# Mutating a nanobody against the UvrC GIY-YIG domain

The target is the GIY-YIG domain of UvrABC system protein C from Prochlorococcus marinus.

Target sequence: NDPGCYLMKDGEDRLLYVGKSKKLRNRVRSYFRSGNELSPRISLMVRQVADIELIVTDNESEALTLESNLIKSHQPYFNV

Starting nanobody binder, numbered sequentially along the chain: EVQLVESGGGLVQAGGSLRLSCVASGIESELTSLAWYRQPPGNERDWVATILRRTTIYADSVKGRFTVSRDNAKNTLYLQMNSLEPEDTATYYCWDYTNEIWGQGTLVTVSS

Folding the sequences together gives this model.
Amino acid sequence: NDPGCYLMKDGEDRLLYVGKSKKLRNRVRSYFRSGNELSPRISLMVRQVADIELIVTDNESEALTLESNLIKSHQPYFNV
Amino acid sequence: EVQLVESGGGLVQAGGSLRLSCVASGIESELTSLAWYRQPPGNERDWVATILRRTTIYADSVKGRFTVSRDNAKNTLYLQMNSLEPEDTATYYCWDYTNEIWGQGTLVTVSS
């Protein structure tokens, strides 16, 4: 359960959202487990997710930098 | 119209195994973005596992004991449950994230 970034992808492998976490496995599970209430925007995103990619980093600082770079380069629809 | 129908539930002794099926009609592509949930008696539904195109994600309570698989030719999602414990007693449901549809559930009872 490592720090890093998670990349949410649709059925055509397009990047929907990039997030970072200290504990990747826990964060990814929170989108899918019962009892977790999601905002309407996040719920709409989850309905489109077909796959998730995880990129493990050595620490939180690297995760933050990676997240920023991925957002800049891909401008995923669900990142603000 | 998408419909999900679970089957395979029953009574099993602790330590035993059981395989559940969820037949998904109305889905024209490969099965993905589907989940198993369970509702223990008197409790809320709990997430069990989610299957995506290349990834399957499990709740900690079932990891290593439960396995999700699919057979796209039969439009069927499976849940293989091994090393069952009384705490696994619940009605098991499949869920489609895309269409937001629940199945009707299948009851699993694990006796000690």
């Amino acid at each position: 359960n490592d720090p890093g970034c998670y990349l949410m992808k649709d059925g055509e492998d397009r990047l929907l959202y990039v997030g970072k976490s200290k504990k990747l496995r826990n964060r990814v599970r929170s989108y899918f487990r019962s009892g977790n209430e999601l905002s309407p925007r996040i719920s709409l995103m989850v309905r489109q997710v077909a796959d998730i990619e995880l990129i493990v980093t050595d620490n939180e600082s690297e995760a933050l930098t990676l997240e920023s770079n991925l957002i800049k380069s891909h401008q995923p629809y669900f990142n603000v | 119209e998408v419909q999900l129908v679970e089957s395979g539930g029953g009574l099993v002794q602790a330590g035993g195994s059981l395989r559940l099926s969820c037949v998904a009609s109305g889905i024209e592509s490969e099965l993905t973005s589907l989940a198993w949930y369970r509702q223990p008696p008197g409790n809320e539904r709990d997430w069990v596992a989610t299957i995506l195109r290349r990834t399957t994600i499990y709740a900690d309570s079932v990891k290593g004991r439960f396995t999700v698989s699919r057979d796209n030719a039969k439009n069927t999602l499976y849940l293989q449950m091994n090393s069952l414990e009384p705490e696994d007693t619940a009605t098991y449901y499949c869920w489609d994230y895309t269409n937001e549809i629940w199945g009707q559930g299948t009851l699993v009872t694990v006796s000690s």

All structures and binding outcomes described here come from computation, and none has been measured.

1. T98→V + E100→G, in the binder's CDR3, is predicted to impair binding severely. V98 keeps the backbone hydrogen bond to target R47, but glycine gives up the salt bridge and packing that E100 makes with that arginine. Losing the charge pair is a plausible cause, although the mutations are not tested separately. The starting design remains the incumbent.

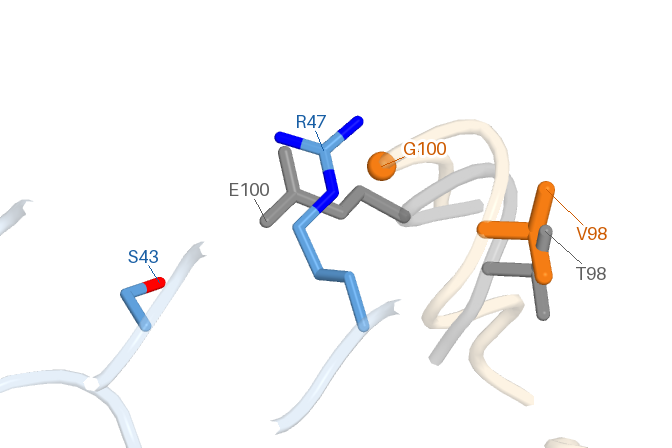
T98→V + E100→G beside target S43 and R47, with old side chains in gray, new ones in orange and target residues in blue. Each close-up shows one of several predicted models, with close polar atoms joined by dashes; the text counts only contacts that most of the models share.

2. R54→Y + T98→D underperforms badly in silico. In the incumbent, R54 of CDR2 forms salt bridges with target D13 and D51, while the backbone of binder T98 bonds to target R47. The variant cannot be placed reliably on the target, so its contacts offer no explanation.

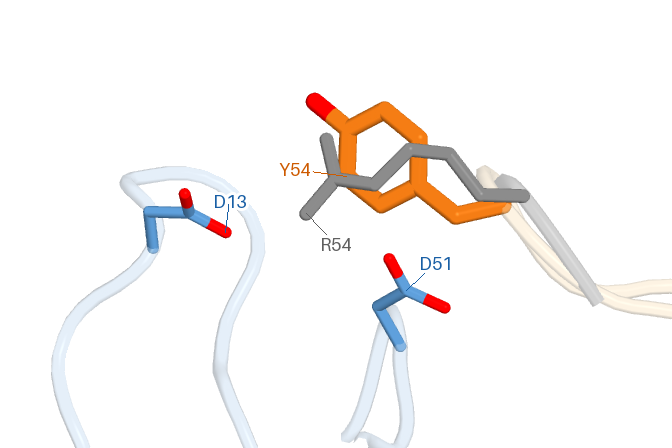
R54→Y near target D13 and D51, with the variant laid onto the incumbent's pose.

3. S33→Y + T55→V has a strongly negative predicted effect. The incumbent's S33, in CDR1, hydrogen-bonds to the backbone of target V49, and its T55, in CDR2, to target D51. Tyrosine may be too bulky here and valine lacks a hydroxyl, but with no dependable pose these remain conjectures.

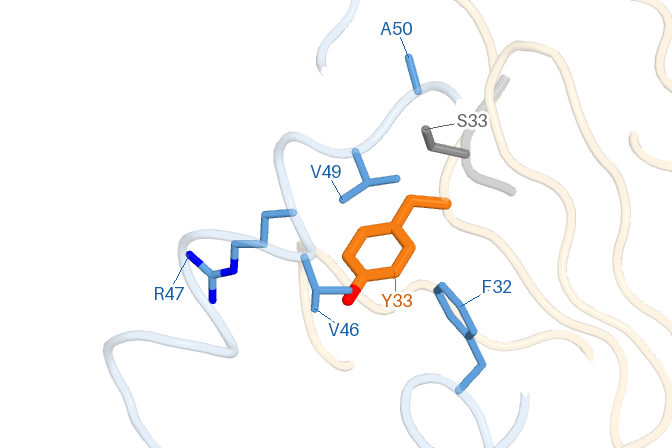
S33→Y among target F32, V46, R47, V49 and A50.

4. With S33→P + T50→V, the modelled interface deteriorates sharply. Proline rests against target V49 but cannot donate serine's hydrogen bond. In CDR2, valine meets target F32 as threonine does. Binder R45, W47 and R53 also lose contacts, suggesting a disturbance that spreads beyond the mutated sites.

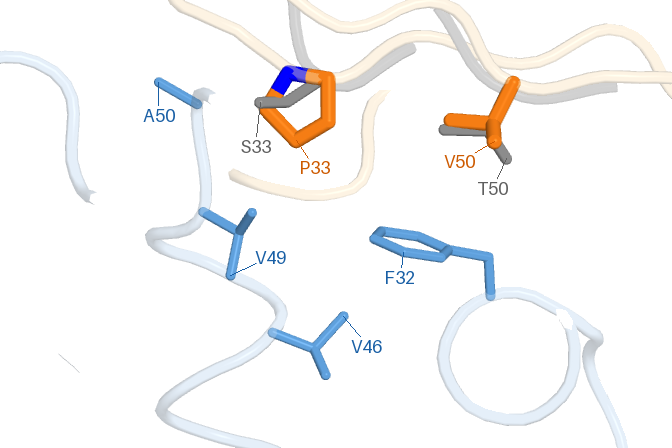
S33→P + T50→V with target F32, V46, V49 and A50.

5. Y58→Q + Y97→A underperforms in silico. Binder position 58 only grazes target R29 in either form. Alanine in CDR3, however, removes Y97's packing against target F32 and its hydrogen bond to that residue's backbone. Binder S33 and Y37 lose hydrogen bonds too, so the missing ring at 97 is the likelier cause.

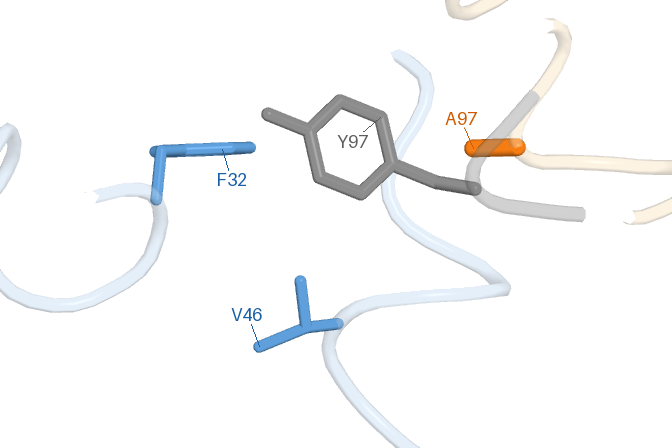
Y97→A next to target F32 and V46.

6. R54→K + Y58→E leaves predicted binding about level, and the incumbent stays. Lysine lacks arginine's salt bridges to target D13 and D51, but bonds to D51 through its backbone and avoids the close approach to positively charged target K9. Binder E58 adds a backbone bond to target R29. These gains and losses may cancel.

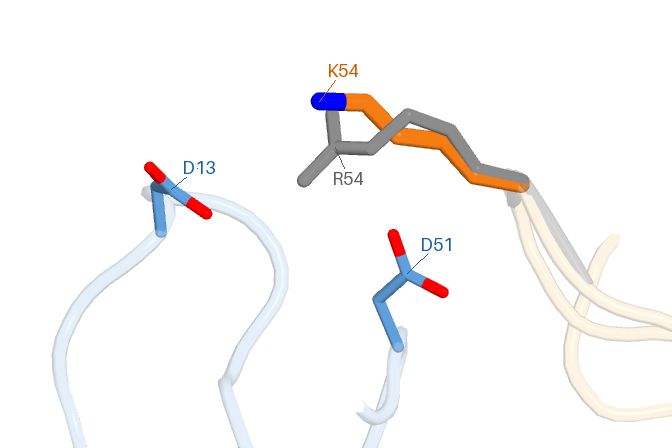
R54→K beside target D13 and D51.

7. For S33→A + R54→M, the predicted effect is negative. Alanine drops the hydrogen bond to target V49, methionine trades the salt bridges for a backbone bond to target D51, and the binder's framework loses contacts with target S34. Lysine makes the same trade in variant 6, which tentatively points to S33→A.

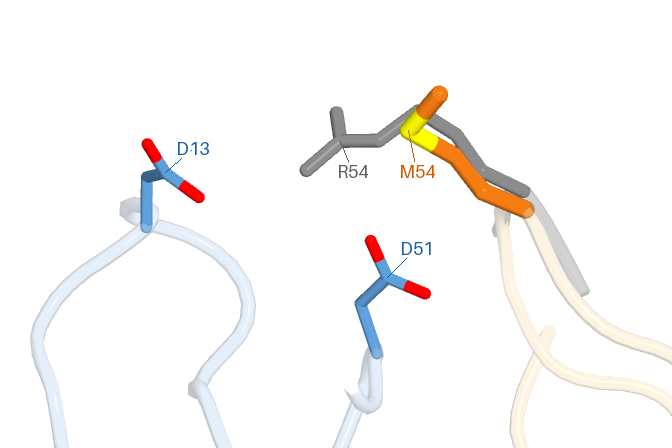
R54→M beside target D13 and D51.

8. R54→S + Y97→R outperforms in silico and becomes the incumbent. Serine replaces the salt bridges with backbone and side-chain hydrogen bonds to target D51. Arginine gives up tyrosine's bond to target F32, but lies along F32, V46 and R47 and bonds to the target backbone at V46 and V49. Its long stem and hydrogen-donating tip seem to suit this patch, perhaps offsetting bonds lost by binder S33 and Y37. Neither mutation can be credited alone.

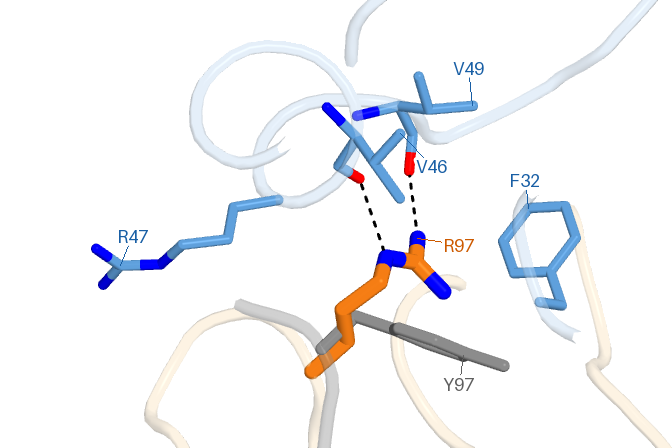
Y97→R among target F32, V46, R47 and V49.

9. With T55→L + I57→L, the modelled interface improves, and both CDR2 mutations are carried forward. L55 packs against target I52, which threonine only brushes in the incumbent. L57 covers target V28, R29 and F32, as isoleucine does. Added hydrophobic contact at 55 is therefore the more evident explanation.

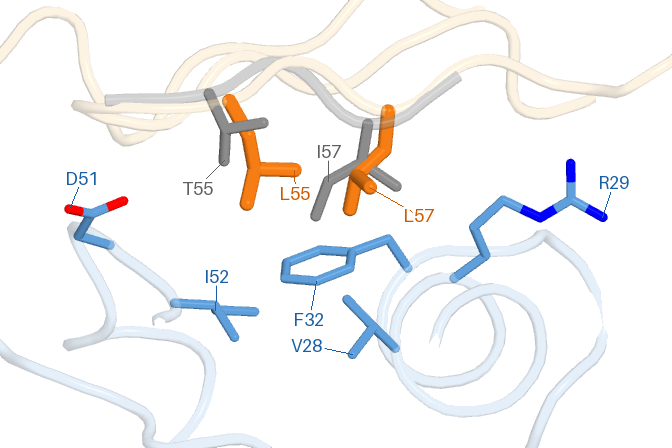
T55→L + I57→L with target V28, R29, F32, D51 and I52.

10. T32→N + S54→R has a roughly neutral predicted effect and is not kept. Asparagine in CDR1 sits against target A50 as threonine does. Arginine restores a salt bridge to target D51, but again brings positive charge near target K9, which may offset the attraction.

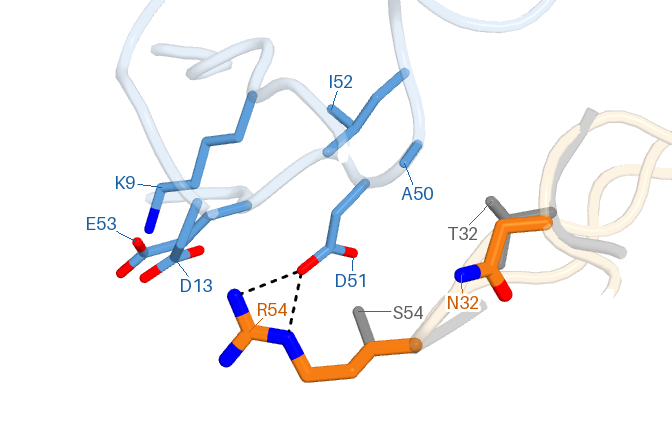
T32→N + S54→R near target K9, D13, A50 and D51.

11. L55→A + Y58→F is predicted to impair binding. Alanine is too short to keep leucine's packing on target I52, consistent with the reading of variant 9. Binder position 58 also loses its bond to target R29. That bond uses the binder's backbone, so any effect of the missing hydroxyl is presumably indirect.

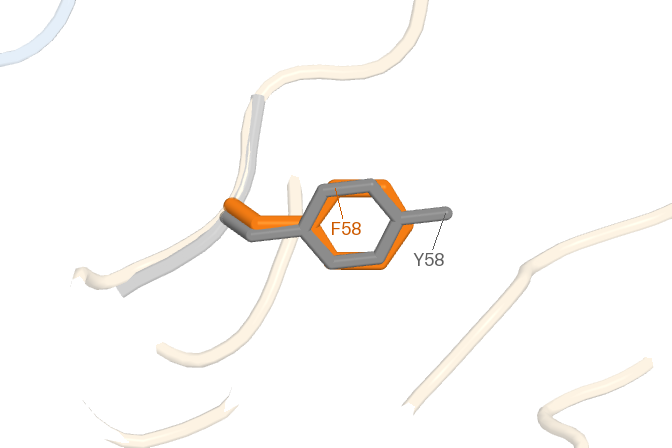
Y58→F, with no target residue close enough to be drawn.

12. R53→K + T98→D underperforms in silico. Lysine in CDR2 preserves the backbone pairing with target A50, but loses arginine's packing there and its bond to the backbone of target G11. Aspartate keeps its own backbone bond to target R47 but loses the one from threonine's hydroxyl. Either loss could matter.

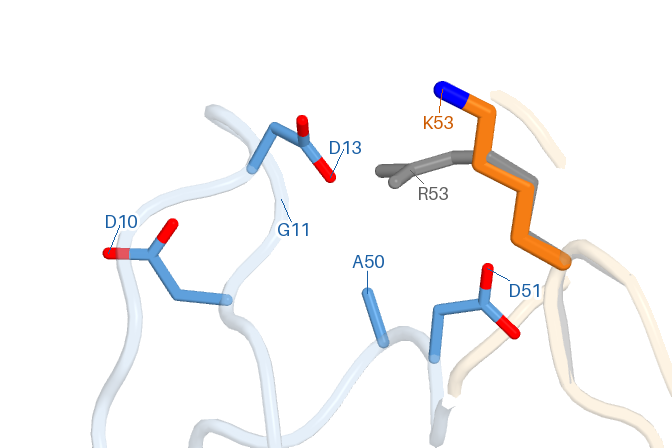
R53→K near target D10, G11, D13, A50 and D51.

13. With S54→A + L55→M, the modelled interface holds about steady, and the incumbent is unchanged. Alanine loses the side-chain bond to target D51 but retains the backbone bond. Methionine keeps leucine's contact with target I52 and also reaches target L54. The serine hydroxyl appears dispensable, at least alongside this longer hydrophobic neighbor.

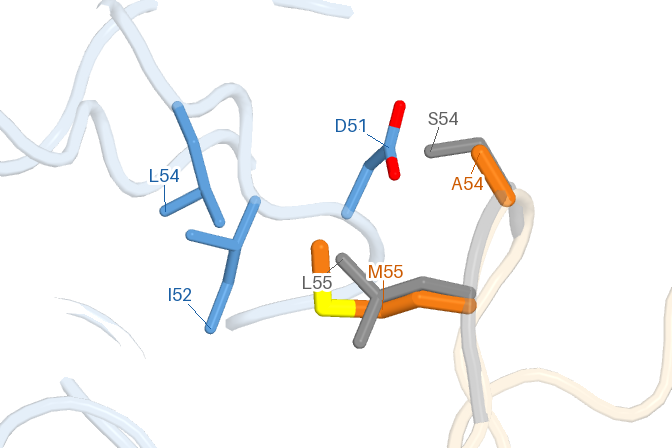
S54→A + L55→M with target D51, I52 and L54.

14. S33→N + T56→S is predicted to improve binding, giving a new incumbent. Binder S33 has no stable contact by this stage, whereas asparagine's longer amide reaches the target backbone at V46 and V49. Binder R97 relinquishes those bonds and its packing on target F32, while binder T32 gains a bond to the backbone of target A50. S56 only skims target R25, making N33 the likelier contributor.

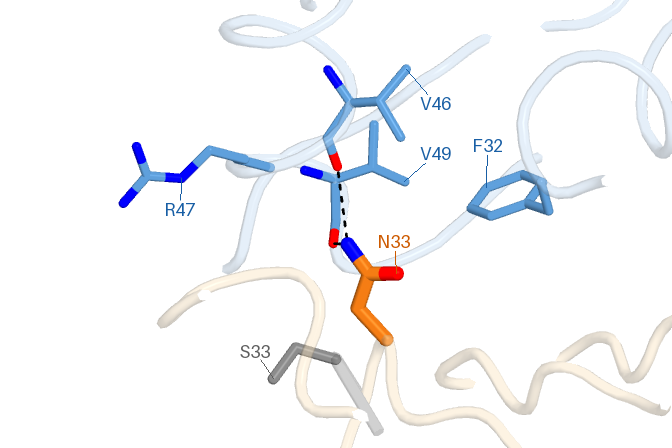
S33→N among target F32, V46, R47 and V49.

15. Under T32→L + T98→D, the modelled interface deteriorates greatly. Leucine still touches target A50 and aspartate keeps its backbone bond to target R47, but neither reproduces threonine's side-chain bond to the target backbone. Binder R53 also stops packing against target A50. Small hydroxyl-bearing residues seem well suited to these sites.

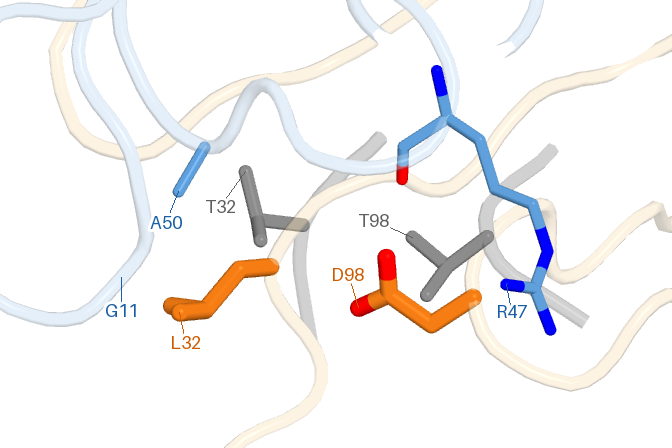
T32→L + T98→D with target G11, R47 and A50.

16. The predicted effect of T32→L + E100→Q is negative. Leucine again forfeits the hydrogen bond to target A50. Glutamine preserves glutamate's packing against target R47 but, being neutral, cannot form the salt bridge. The drop is smaller than in variant 15, suggesting that alongside L32, Q100 is tolerated better than D98.

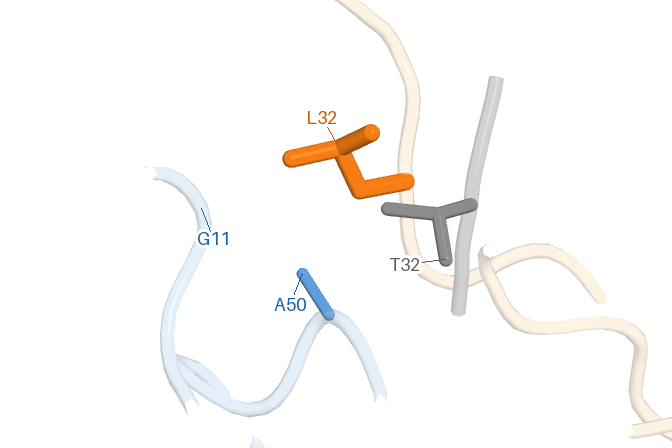
T32→L beside target G11 and A50.

17. L57→I + R97→K performs on a par with the incumbent in silico and is not adopted. Isoleucine keeps the packing on target V28, R29 and F32, and lysine that on target V46 and R47. With binder N33 now bonding to the nearby target backbone, position 97 may no longer need arginine's particular tip.

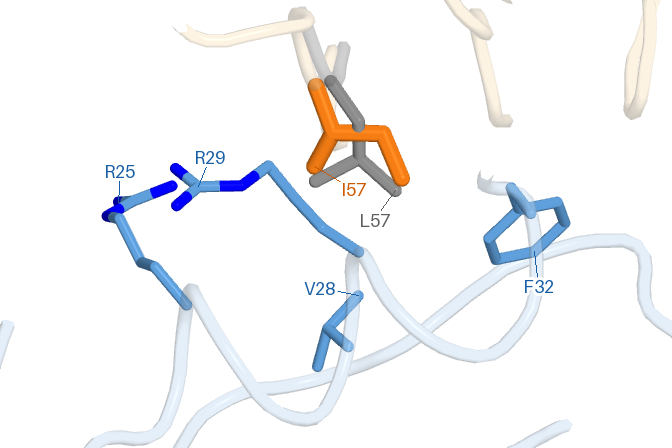
L57→I with target R25, V28, R29 and F32.

18. L57→V + R97→K is predicted to leave binding essentially unchanged, so the incumbent stands. The shorter valine makes only glancing contact with target V28 and F32, and lysine packs against target R47 but no longer V46. The contacts do not explain why this thinner packing carries no clear cost.

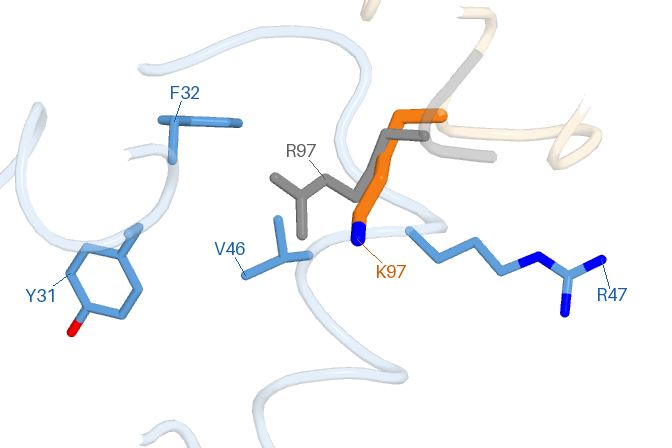
R97→K near target Y31, F32, V46 and R47.

19. R53→Y + T98→D underperforms by a wide margin in silico. It replaces side chains that hydrogen-bond to the target backbone at G11 and R47, and no trustworthy pose emerges to show new contacts. Variant 12 shares D98 and suffers less, suggesting that tyrosine suits binder position 53 less well than lysine.

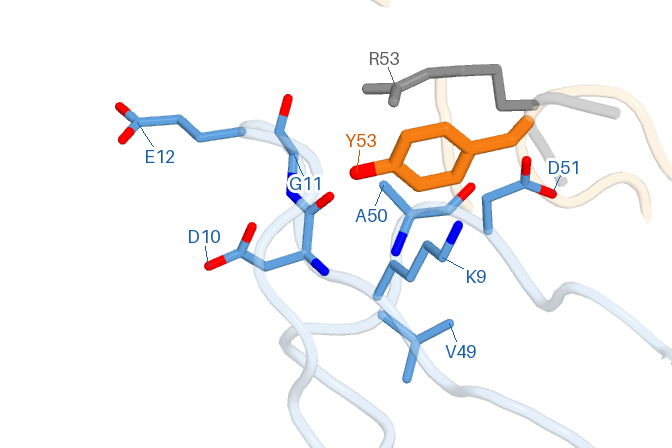
R53→Y near target G11, A50 and D51, with the variant laid onto the incumbent's pose.

The best design is variant 14, which carries S33→N + R54→S + T55→L + T56→S + I57→L + Y97→R. It far outperforms the starting design in silico, and its interface is modelled with confidence.

Final sequence: EVQLVESGGGLVQAGGSLRLSCVASGIESELTNLAWYRQPPGNERDWVATILRSLSLYADSVKGRFTVSRDNAKNTLYLQMNSLEPEDTATYYCWDRTNEIWGQGTLVTVSS

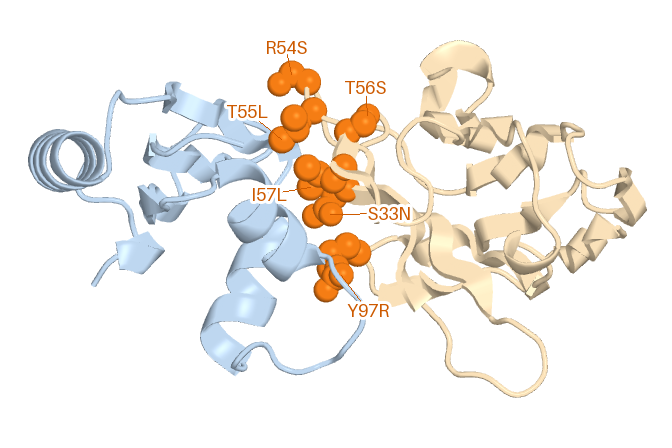
The final complex, with the target in pale blue, the binder in pale orange and side chains that differ from the start as orange spheres.

Against this target, the predictions favor side chains that hydrogen-bond to exposed backbone. Binder T32 reaches target A50, binder N33 reaches target V46 and V49, binder R53 reaches target G11, and binder T98 reaches target R47. They also favor an acid at binder position 100 to pair with that arginine, and a long arginine or lysine at 97 to lie alongside it.

Binder W47, T50, L52 and L57 supply packing around target F32, with isoleucine or valine also tolerated at 57. Leucine or methionine suits binder position 55, although its contact with target I52 is not steady in the final model. Binder position 54 is permissive: serine, alanine and arginine all keep a backbone bond to target D51, and a salt bridge there brings no evident gain.

The predictions disfavor variants with tyrosine, proline or alanine at binder position 33, leucine at 32, alanine at 55 or 97, or replacements for R53, T98 or E100. Every variant containing T98→D underperforms in silico. Because the mutations all come in pairs, these single-position preferences remain inferences.